Biochemist: A lone tyrosine sits on a helix in this site on pseudoazurin, among lysines, prolines and methionines. The binder is an antibody Fv, numbered sequentially along each chain.

Target: MNYRKYIIGFLLATTMSGSAFAADHEVDMLNKGADGPMVFEPMLSKIAIGDTITFVPKDKGHNAETIKKLMPEGAEPFKSKMNETKTYAFEKPGVYLIRCTPHYSMGMVALVIVGDDTSNLQSIKDAKLPKPARERVDKALSQL

Starting binder: VH: QVQLQESGPGLVKPSETLSLTCTVSGFSIDDQTWHWVRQAPGKGLEWLGVIDGDGNPDYNTPFTSRLTISVDTSKNQFSLKLSSVTAADTAVYYCARDDGNSLAHWGQGTLVTVSS VL: EIVLTQSPDFQSVTPKEKVTITCRASQSVYWLLHWYQQKPDQSPKLLIKHASTLESGIPSRFSGSGSGTDFTLTINSLEAEDAATYYCQQGLDLPVTFGQGTKLEIK

Folding the sequences together gives this model.
């Protein structure tokens, strides 16, 4: 019964290959933040392939979900329940736009850039989003 | 002032496709989300679906196989196609503008009758 | 899918009375509940958004209250032009759903 030796060996093999140190990043869901009402903070996350984001409802009345046309092809979609703390692993490189379902028309979106292959970035730049969301995405993109 | 106006044939034969267009003035269709809602005679309101300016729709579950919502930003219009219609699809069809989660602006509605 | 149940279905009312209409959600919708008025042969008109916020141009005799699963629309001194059907609508999740409606008629 030496599961500790096996676990150590397995962790060294798996954590060294992807991110040996796959990181978890926190994104808070807020009724009001630095950019105004109904925000994800940070709005922009740049992460490694295989990293996770934990979406944390610091205020009630929020969820997080992928937008079908605004994520890398082949990525698994997700939609959290209202007020659910949700951890999602970003396994596909590219650009993801995440929204809060009820507050999308109010601009509640987050931009996640995973790895270096951002071939779908232009679709995000060209997307016709609700105006408050477009403004926030453009601001985030200007920081790249 | 925002105005939404539904247009299209008022009479559609069973098994054919119902096709409606909503023309928007006073706002750019690019920067909001846009809904279709219908109301059968003497009945309540039934949500059909929503679309954004980029053409990303979401449909009410019973309609996912028959309903297509599309957007034409050059004409400031969004449209509805409902295939394989029956008498149960007879209703007043409304287009509406989402404003902060509520439907603040509505078209006048157009009656579509499904009849031989 | 979130079901909204209004009560009553129908009410015959006298001018100047206080009228209350309730909406119960099958699960919490937090504050994401809206109220609409629909007069005969007209499109719905937004009255109250986000449970309690009065829409611009709506008379102050209308008010909304509640959160979670239980919501109330109040008309604090009914006027003849308030004869209409009233709908609640939740904006928490898709599909968007409406209550079955409450019809108010003047006695």
């Amino acid at each position: 019964m030496n599961y500790r030796k096996y676990i150590i060996g397995f962790l060294l093999a798996t954590t060294m290959s992807g991110s040996a140190f796959a990181a978890d990043h926190e994104v808070d869901m807020l009724n009001k933040g630095a950019d105004g009402p109904m925000v994800f903070e940070p709005m922009l996350s740049k992460i490694a392939i295989g990293d996770t984001i934990t979406f944390v409802p610091k205020d009630k009345g929020h969820n997080a979900e992928t937008i079908k046309k605004l994520m890398p092809e082949g990525a698994e979609p997700f939609k959290s329940k209202m007020n659910e703390t949700k951890t999602y692993a970003f396994e596909k490189p590219g650009v993801y736009l995440i929204r809060c379902t009820p507050h999308y028309s109010m601009g509640m979106v987050a931009l996640v850039i995973v790895g270096d292959d951002t071939s779908n970035l232009q679709s995000i730049k060209d997307a016709k989003l609700p105006k408050p969301a477009r403004e926030r995405v453009d601001k985030a993109l200007s920081q790249l | 002032q925002v105005q939404l106006q539904e247009s299209g044939p008022g009479l559609v034969k069973p098994s054919e496709t119902l096709s409606l267009t909503c023309t928007v003035s006073g706002f750019s269709i690019d920067d909001q989300t846009w809904h279709w809602v219908r109301q059968a005679p003497g009945k309540g309101l039934e949500w059909l679906g929503v679309i954004d300016g980029d053409g990303n729709p979401d449909y009410n579950t019973p309609f996912t196989s028959r309903l297509t919502i599309s957007v034409d930003t050059s004409k400031n219009q969004f449209s509805l196609k409902l295939s394989s219609v029956t008498a149960a699809d007879t209703a007043v069809y409304y287009c509406a503008r989402d404003d902060g989660n509520s439907l603040a602006h509505w078209g006048q509605g157009t009656l579509v009758t499904v009849s031989s | 899918e979130i079901v909204l149940t209004q009560s009553p279905d129908f009410q015959s009312v006298t001018p100047k009375e206080k009228v209350t209409i309730t909406c119960r959600a099958s699960q919490s919708v937090y504050w994401l509940l809206h109220w609409y008025q629909q007069k005969p042969d007209q499109s719905p008109k937004l009255l109250i958004k986000h449970a309690s916020t009065l829409e611009s141009g709506i008379p102050s005799r209308f008010s909304g209250s509640g959160s979670g699963t239980d919501f109330t629309l109040t008309i604090n001194s009914l006027e003849a032009e308030d004869a209409a059907t009233y709908y609640c609508q939740q904006g928490l999740d898709l599909p968007v759903t409406f209550g079955q409606g409450t019809k108010l008629e003047i006695k």

Structural biologist: All the structures and binding effects we discuss are computed, not measured. I call binder residues heavy or light; the rest are the target's.

Biochemist: Is predicted binding lost with heavy G100->R?

Structural biologist: No, it's gained. This CDR-H3 glycine only grazes target S105 and M106, whereas arginine packs against P132. Its length probably lets it cover helical surface that glycine cannot reach. This mutant becomes the working design, which we build on and compare against.

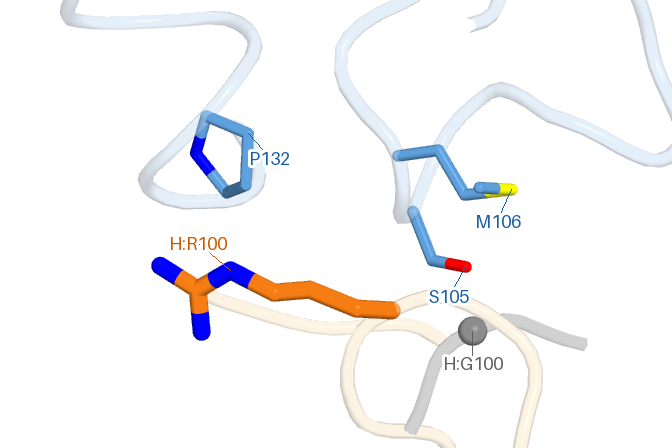
Heavy G100->R by target S105, M106 and P132, with the old residue gray, the new orange and the target blue. Only one of the repeated predictions is pictured each time, with dashes for its possible hydrogen bonds; the text goes by what most predictions agree on, which may be fewer bonds.

Biochemist: With heavy D98->E, is the modelled complex more or less stable?

Structural biologist: Less stable. The CDR-H3 aspartate hydrogen-bonds to target S105. Glutamate loses that bond and only brushes K60 and G61 in a shifted pose, where light W31 meets M106. The charge is unchanged, so the extra length is the likely problem.

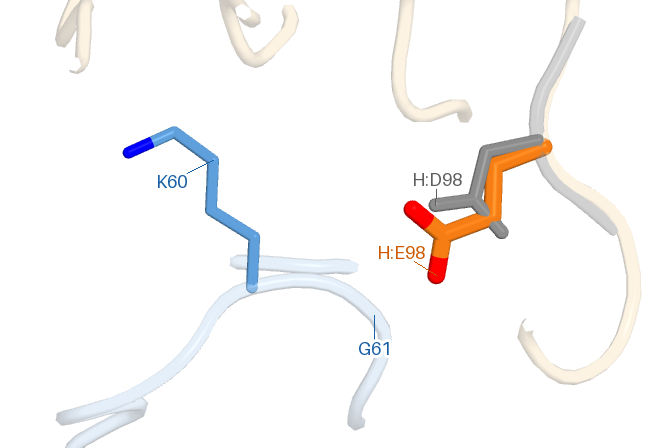
Heavy D98->E, superposed, with target K60 and G61.

Biochemist: Would you expect heavy D31->N to loosen the hold?

Structural biologist: No, the predicted hold is about the same. This CDR-H1 position trades a backbone-to-backbone hydrogen bond with target K131 for packing against K128 and L129, apparently an even exchange. The working design keeps aspartate.

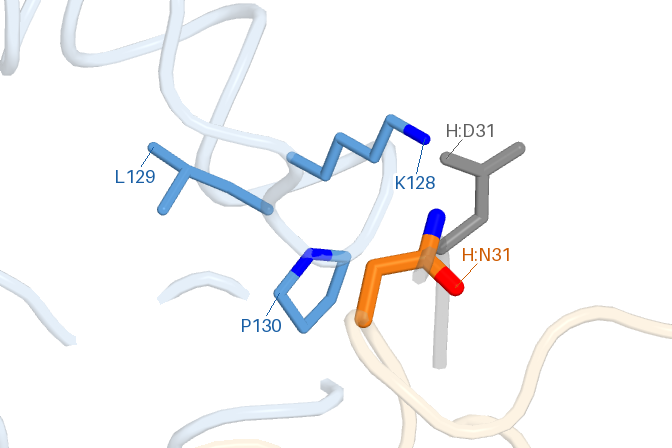
Heavy D31->N with target K128, L129 and P130.

Biochemist: Does pairing heavy D31->N with heavy N56->S make it bind any differently?

Structural biologist: Yes, more weakly, by prediction. The pose changes, and heavy N31 has no lasting contact to replace the K131 bond. In CDR-H2, heavy N56 skims target I67, K68 and R99, while serine skims K60 and N83. Since the first mutation is neutral alone, I suspect the serine or the combination.

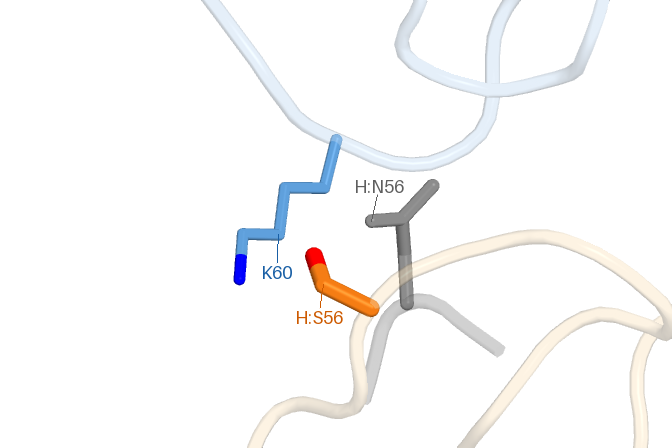
Heavy N56->S, superposed, with target K60.

Biochemist: Could you check whether heavy N101->L gives the target a stronger partner?

Structural biologist: No, it gives a far weaker one in the prediction. This CDR-H3 asparagine has a backbone hydrogen bond to target S105 and rests against M106. With leucine, no reliable pose emerges, so there are no new contacts to explain the loss.

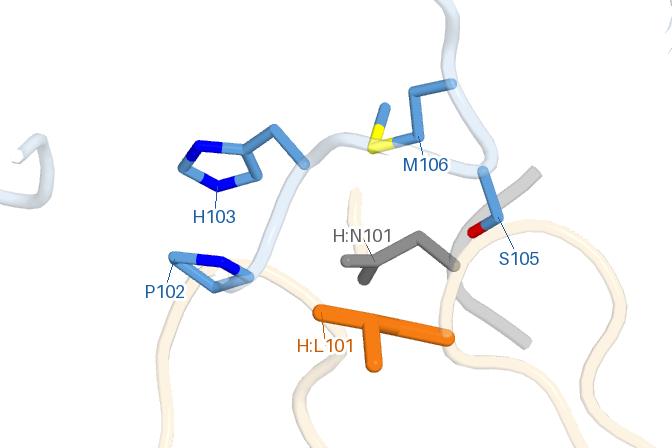
Heavy N101->L with target P102, H103, S105 and M106.

Biochemist: Is binding lost with heavy D31->N plus heavy D52->E?

Structural biologist: Yes, predicted binding declines sharply. Heavy D52, in CDR-H2, forms a salt bridge with target R99 and lies against Y104, our tyrosine. In the mutant's different pose, glutamate touches M82 and hydrogen-bonds to N83, while heavy N31 has no steady partner. The longer acid may not fit beside R99 and Y104.

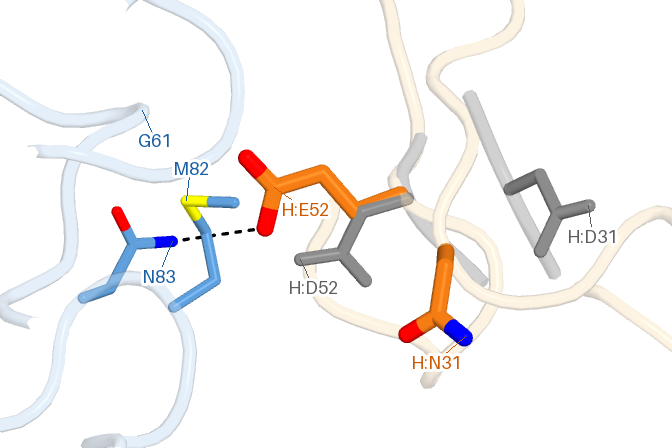
Heavy D52->E and heavy D31->N, superposed, with target G61, M82 and N83.

Biochemist: If heavy D58->H and heavy N101->I go in, is the complex more or less stable?

Structural biologist: Much less stable, as modelled. Heavy D58, in CDR-H2, has a salt bridge to target K79 but sits near the like-charged E65; histidine hydrogen-bonds to K79 and touches T101. Isoleucine keeps the S105 backbone bond and M106 packing and adds H103, while heavy D54 gains contact with K128. These contacts don't explain so large a loss, and neither mutation is isolated.

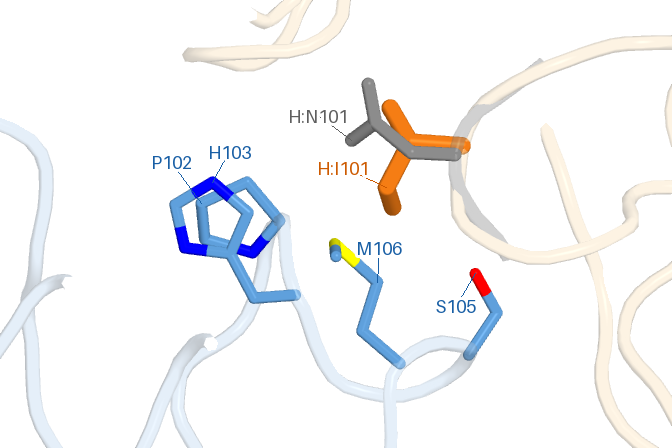
Heavy N101->I with target P102, H103, S105 and M106.

Biochemist: Would you expect heavy N101->L with light D93->N to loosen the hold?

Structural biologist: Yes, the predicted hold loosens greatly. Beforehand, light D93 in CDR-L3 leans on target M82, and heavy N101 engages S105 and M106. The mutant cannot be placed with confidence. Leucine alone is already very damaging, so this says little about the light mutation.

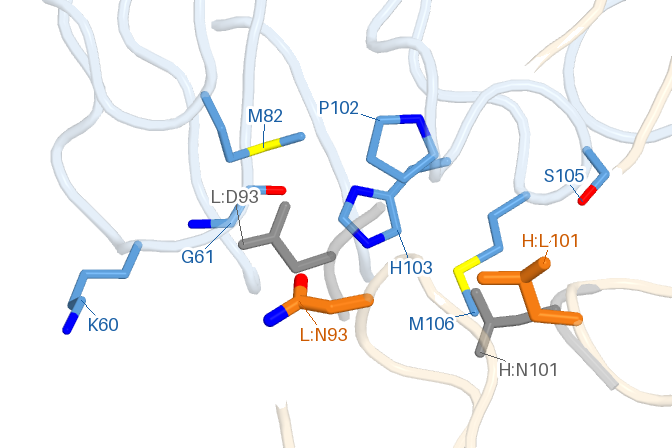
Heavy N101->L and light D93->N with target K60, M82, H103, S105 and M106.

Biochemist: Do heavy D30->Y and heavy N56->Y leave it binding any differently?

Structural biologist: Yes, far more weakly, by computation. In CDR-H1, heavy position 30 moves from target K128 to K69. Heavy position 56 goes from faint contact with I67, K68 and R99 to packing against K68. Both rings find a lysine, so the contacts offer no clear cause, though the added bulk may be hard to accommodate.

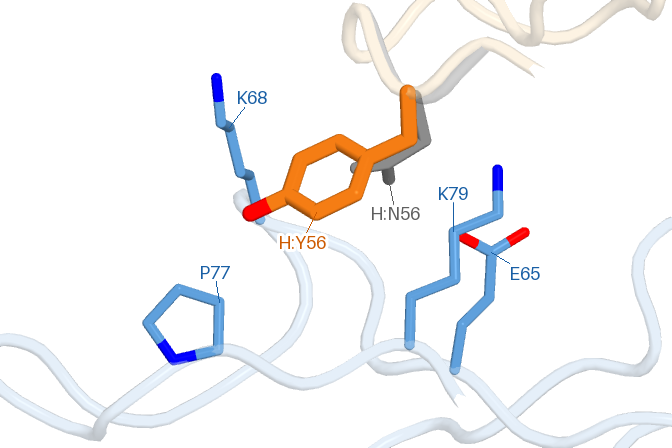
Heavy N56->Y, superposed, with target E65, K68, P77 and K79.

Biochemist: Does heavy N56->S with heavy D98->E give the target a stronger partner?

Structural biologist: No, a much weaker predicted partner. There is no trustworthy pose to compare with the aspartate's S105 bond or the asparagine's glancing contacts around R99. The loss exceeds that of glutamate alone, suggesting that serine adds to the harm.

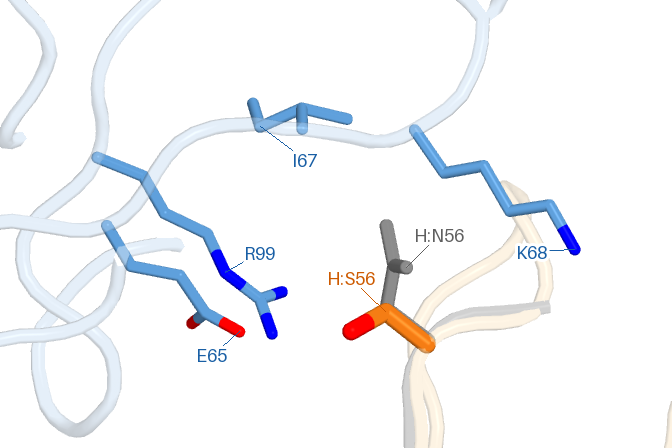
Heavy N56->S, superposed, with target E65, I67, K68 and R99.

Biochemist: Is binding lost with light L94->K?

Structural biologist: Yes, computed binding declines. This CDR-L3 leucine nestles against target T101 and P102; lysine scarcely reaches D59, in another pose. A charged tip is probably a poor substitute for that nonpolar packing.

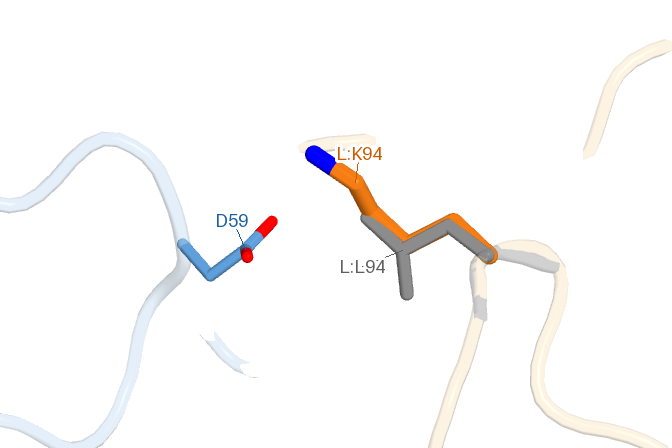
Light L94->K, superposed, with target D59.

Biochemist: With heavy T33->A, is the complex more or less stable?

Structural biologist: Far less stable in the model. The CDR-H1 threonine only brushes target Y104 and S105. Alanine makes no consistent contact, and heavy D54 picks up a backbone hydrogen bond to K69. Such faint contacts don't account for the drop; perhaps threonine supports the shape of the neighbouring loops.

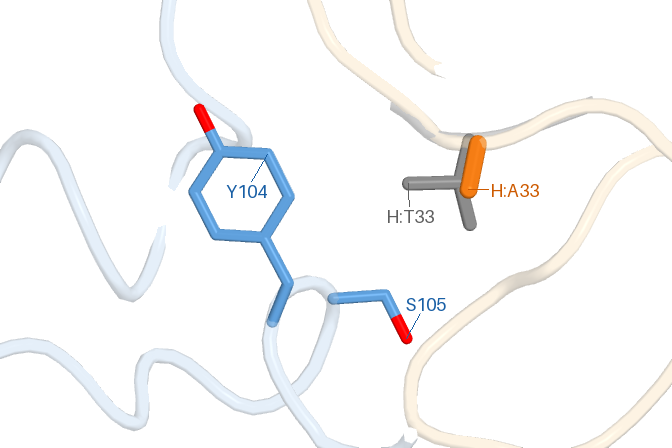
Heavy T33->A with target Y104 and S105.

Biochemist: Would you expect light Y30->T with light L32->M to loosen the hold?

Structural biologist: Yes, it is predicted to loosen. In CDR-L1, tyrosine packs against target N31, which threonine hardly reaches, while methionine keeps leucine's contacts with M38 and M106. Heavy N101 gains a hydrogen bond to the P102 backbone, but light L92 loses its backbone bond to H103. The lost packing and bond may be the cost, though I can't separate the mutations.

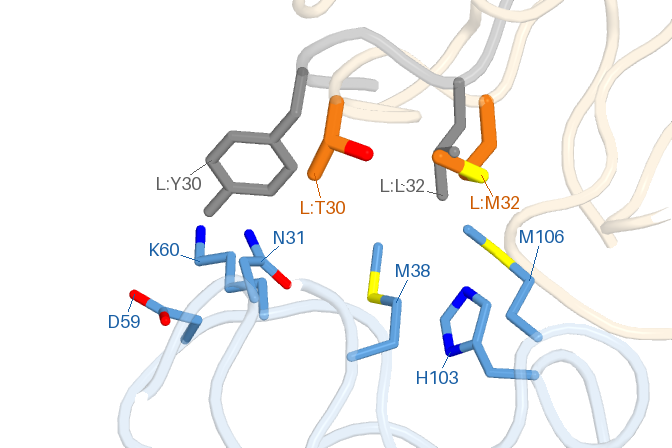
Light L32->M and light Y30->T with target N31, M38, H103 and M106.

Biochemist: Does heavy N101->F leave it binding any differently?

Structural biologist: Yes, much more weakly, as predicted. The asparagine's fit against target S105 and M106 gives way to no dependable pose. Every mutant with leucine, isoleucine or phenylalanine here fares badly, so I infer that a compact polar side chain suits this spot, perhaps by shaping CDR-H3.

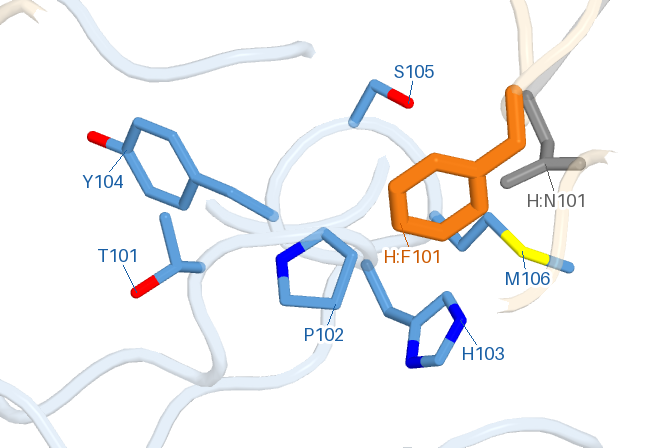
Heavy N101->F, superposed, with target T101 through M106.

Biochemist: Could you check whether heavy D52->H makes a stronger partner?

Structural biologist: Yes, a far stronger one by prediction. Histidine gives up the salt bridge to target R99, but packs against R99 and T101 as well as Y104, and hydrogen-bonds to the T101 backbone. Heavy D31 also gains contact with L129, and heavy D54 packs against K68 and bonds to its backbone. A flat, polar ring seems to fill this spot better than either acid. This becomes the working design.

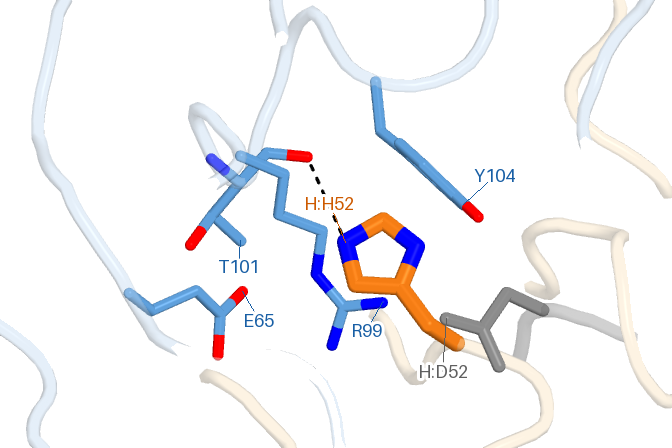
Heavy D52->H with target E65, R99, T101 and Y104.

Biochemist: Is binding lost with heavy D58->S plus light W31->Y?

Structural biologist: No, predicted binding is gained. Serine replaces the salt bridge to target K79 with a hydrogen bond. Heavy P57 adds a backbone bond to that lysine, and heavy N56 swaps its backbone bond to it for a side-chain one. In CDR-L1, tyrosine keeps tryptophan's contact with P37 and adds M106, while heavy H52 gains a hydrogen bond to R99. Either the polar network or the extra packing could be responsible, and both mutations are kept.

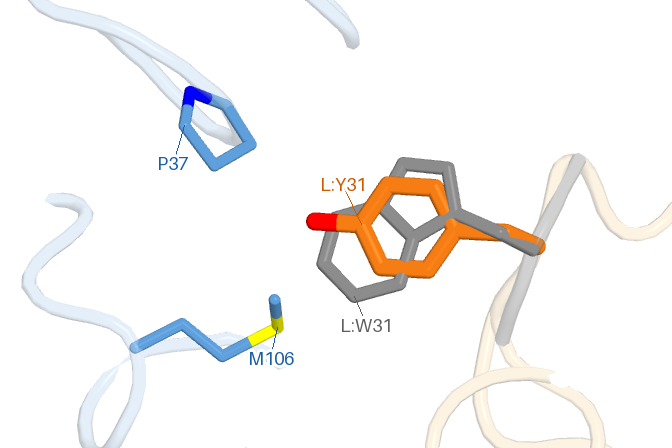
Light W31->Y with target P37 and M106.

Biochemist: Which design is best overall?

Structural biologist: The one with heavy G100->R, heavy D52->H, heavy D58->S and light W31->Y. It is predicted to bind far better than the start, with a confidently modelled interface.

Its sequence: VH: QVQLQESGPGLVKPSETLSLTCTVSGFSIDDQTWHWVRQAPGKGLEWLGVIHGDGNPSYNTPFTSRLTISVDTSKNQFSLKLSSVTAADTAVYYCARDDRNSLAHWGQGTLVTVSS VL: EIVLTQSPDFQSVTPKEKVTITCRASQSVYYLLHWYQQKPDQSPKLLIKHASTLESGIPSRFSGSGSGTDFTLTINSLEAEDAATYYCQQGLDLPVTFGQGTKLEIK

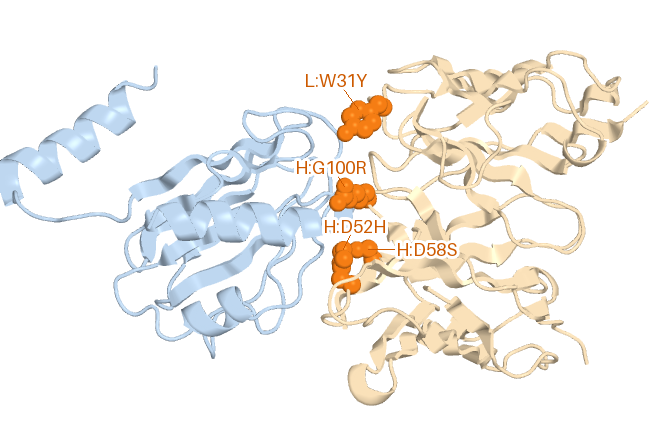
The whole final complex, target pale blue and binder pale orange, with side chains that differ from the start as orange spheres.

Biochemist: So what does this target want from a binder?

Structural biologist: The predictions favor histidine at heavy 52, against target R99, T101 and Y104. In CDR-H3, they favor the short acid of heavy D98, the reach of heavy R100 toward P132 and the compact amide of heavy N101; all three residues hydrogen-bond to S105, the latter two through backbone.

On the light chain, they favor nonpolar packing: light L94 on target T101 and P102, and light Y30, Y31 and L32 over the patch formed by target P37, M38 and M106. Around target K79, neutral hydrogen-bonding residues at heavy 56 and 58 do well, though heavy S58 and light Y31 are supported only as a pair.

They argue against lengthening the acid at heavy 98 or, probably, heavy 52, placing large hydrophobic residues at heavy 101, putting lysine at light 94, or trimming heavy T33, however little it seems to touch.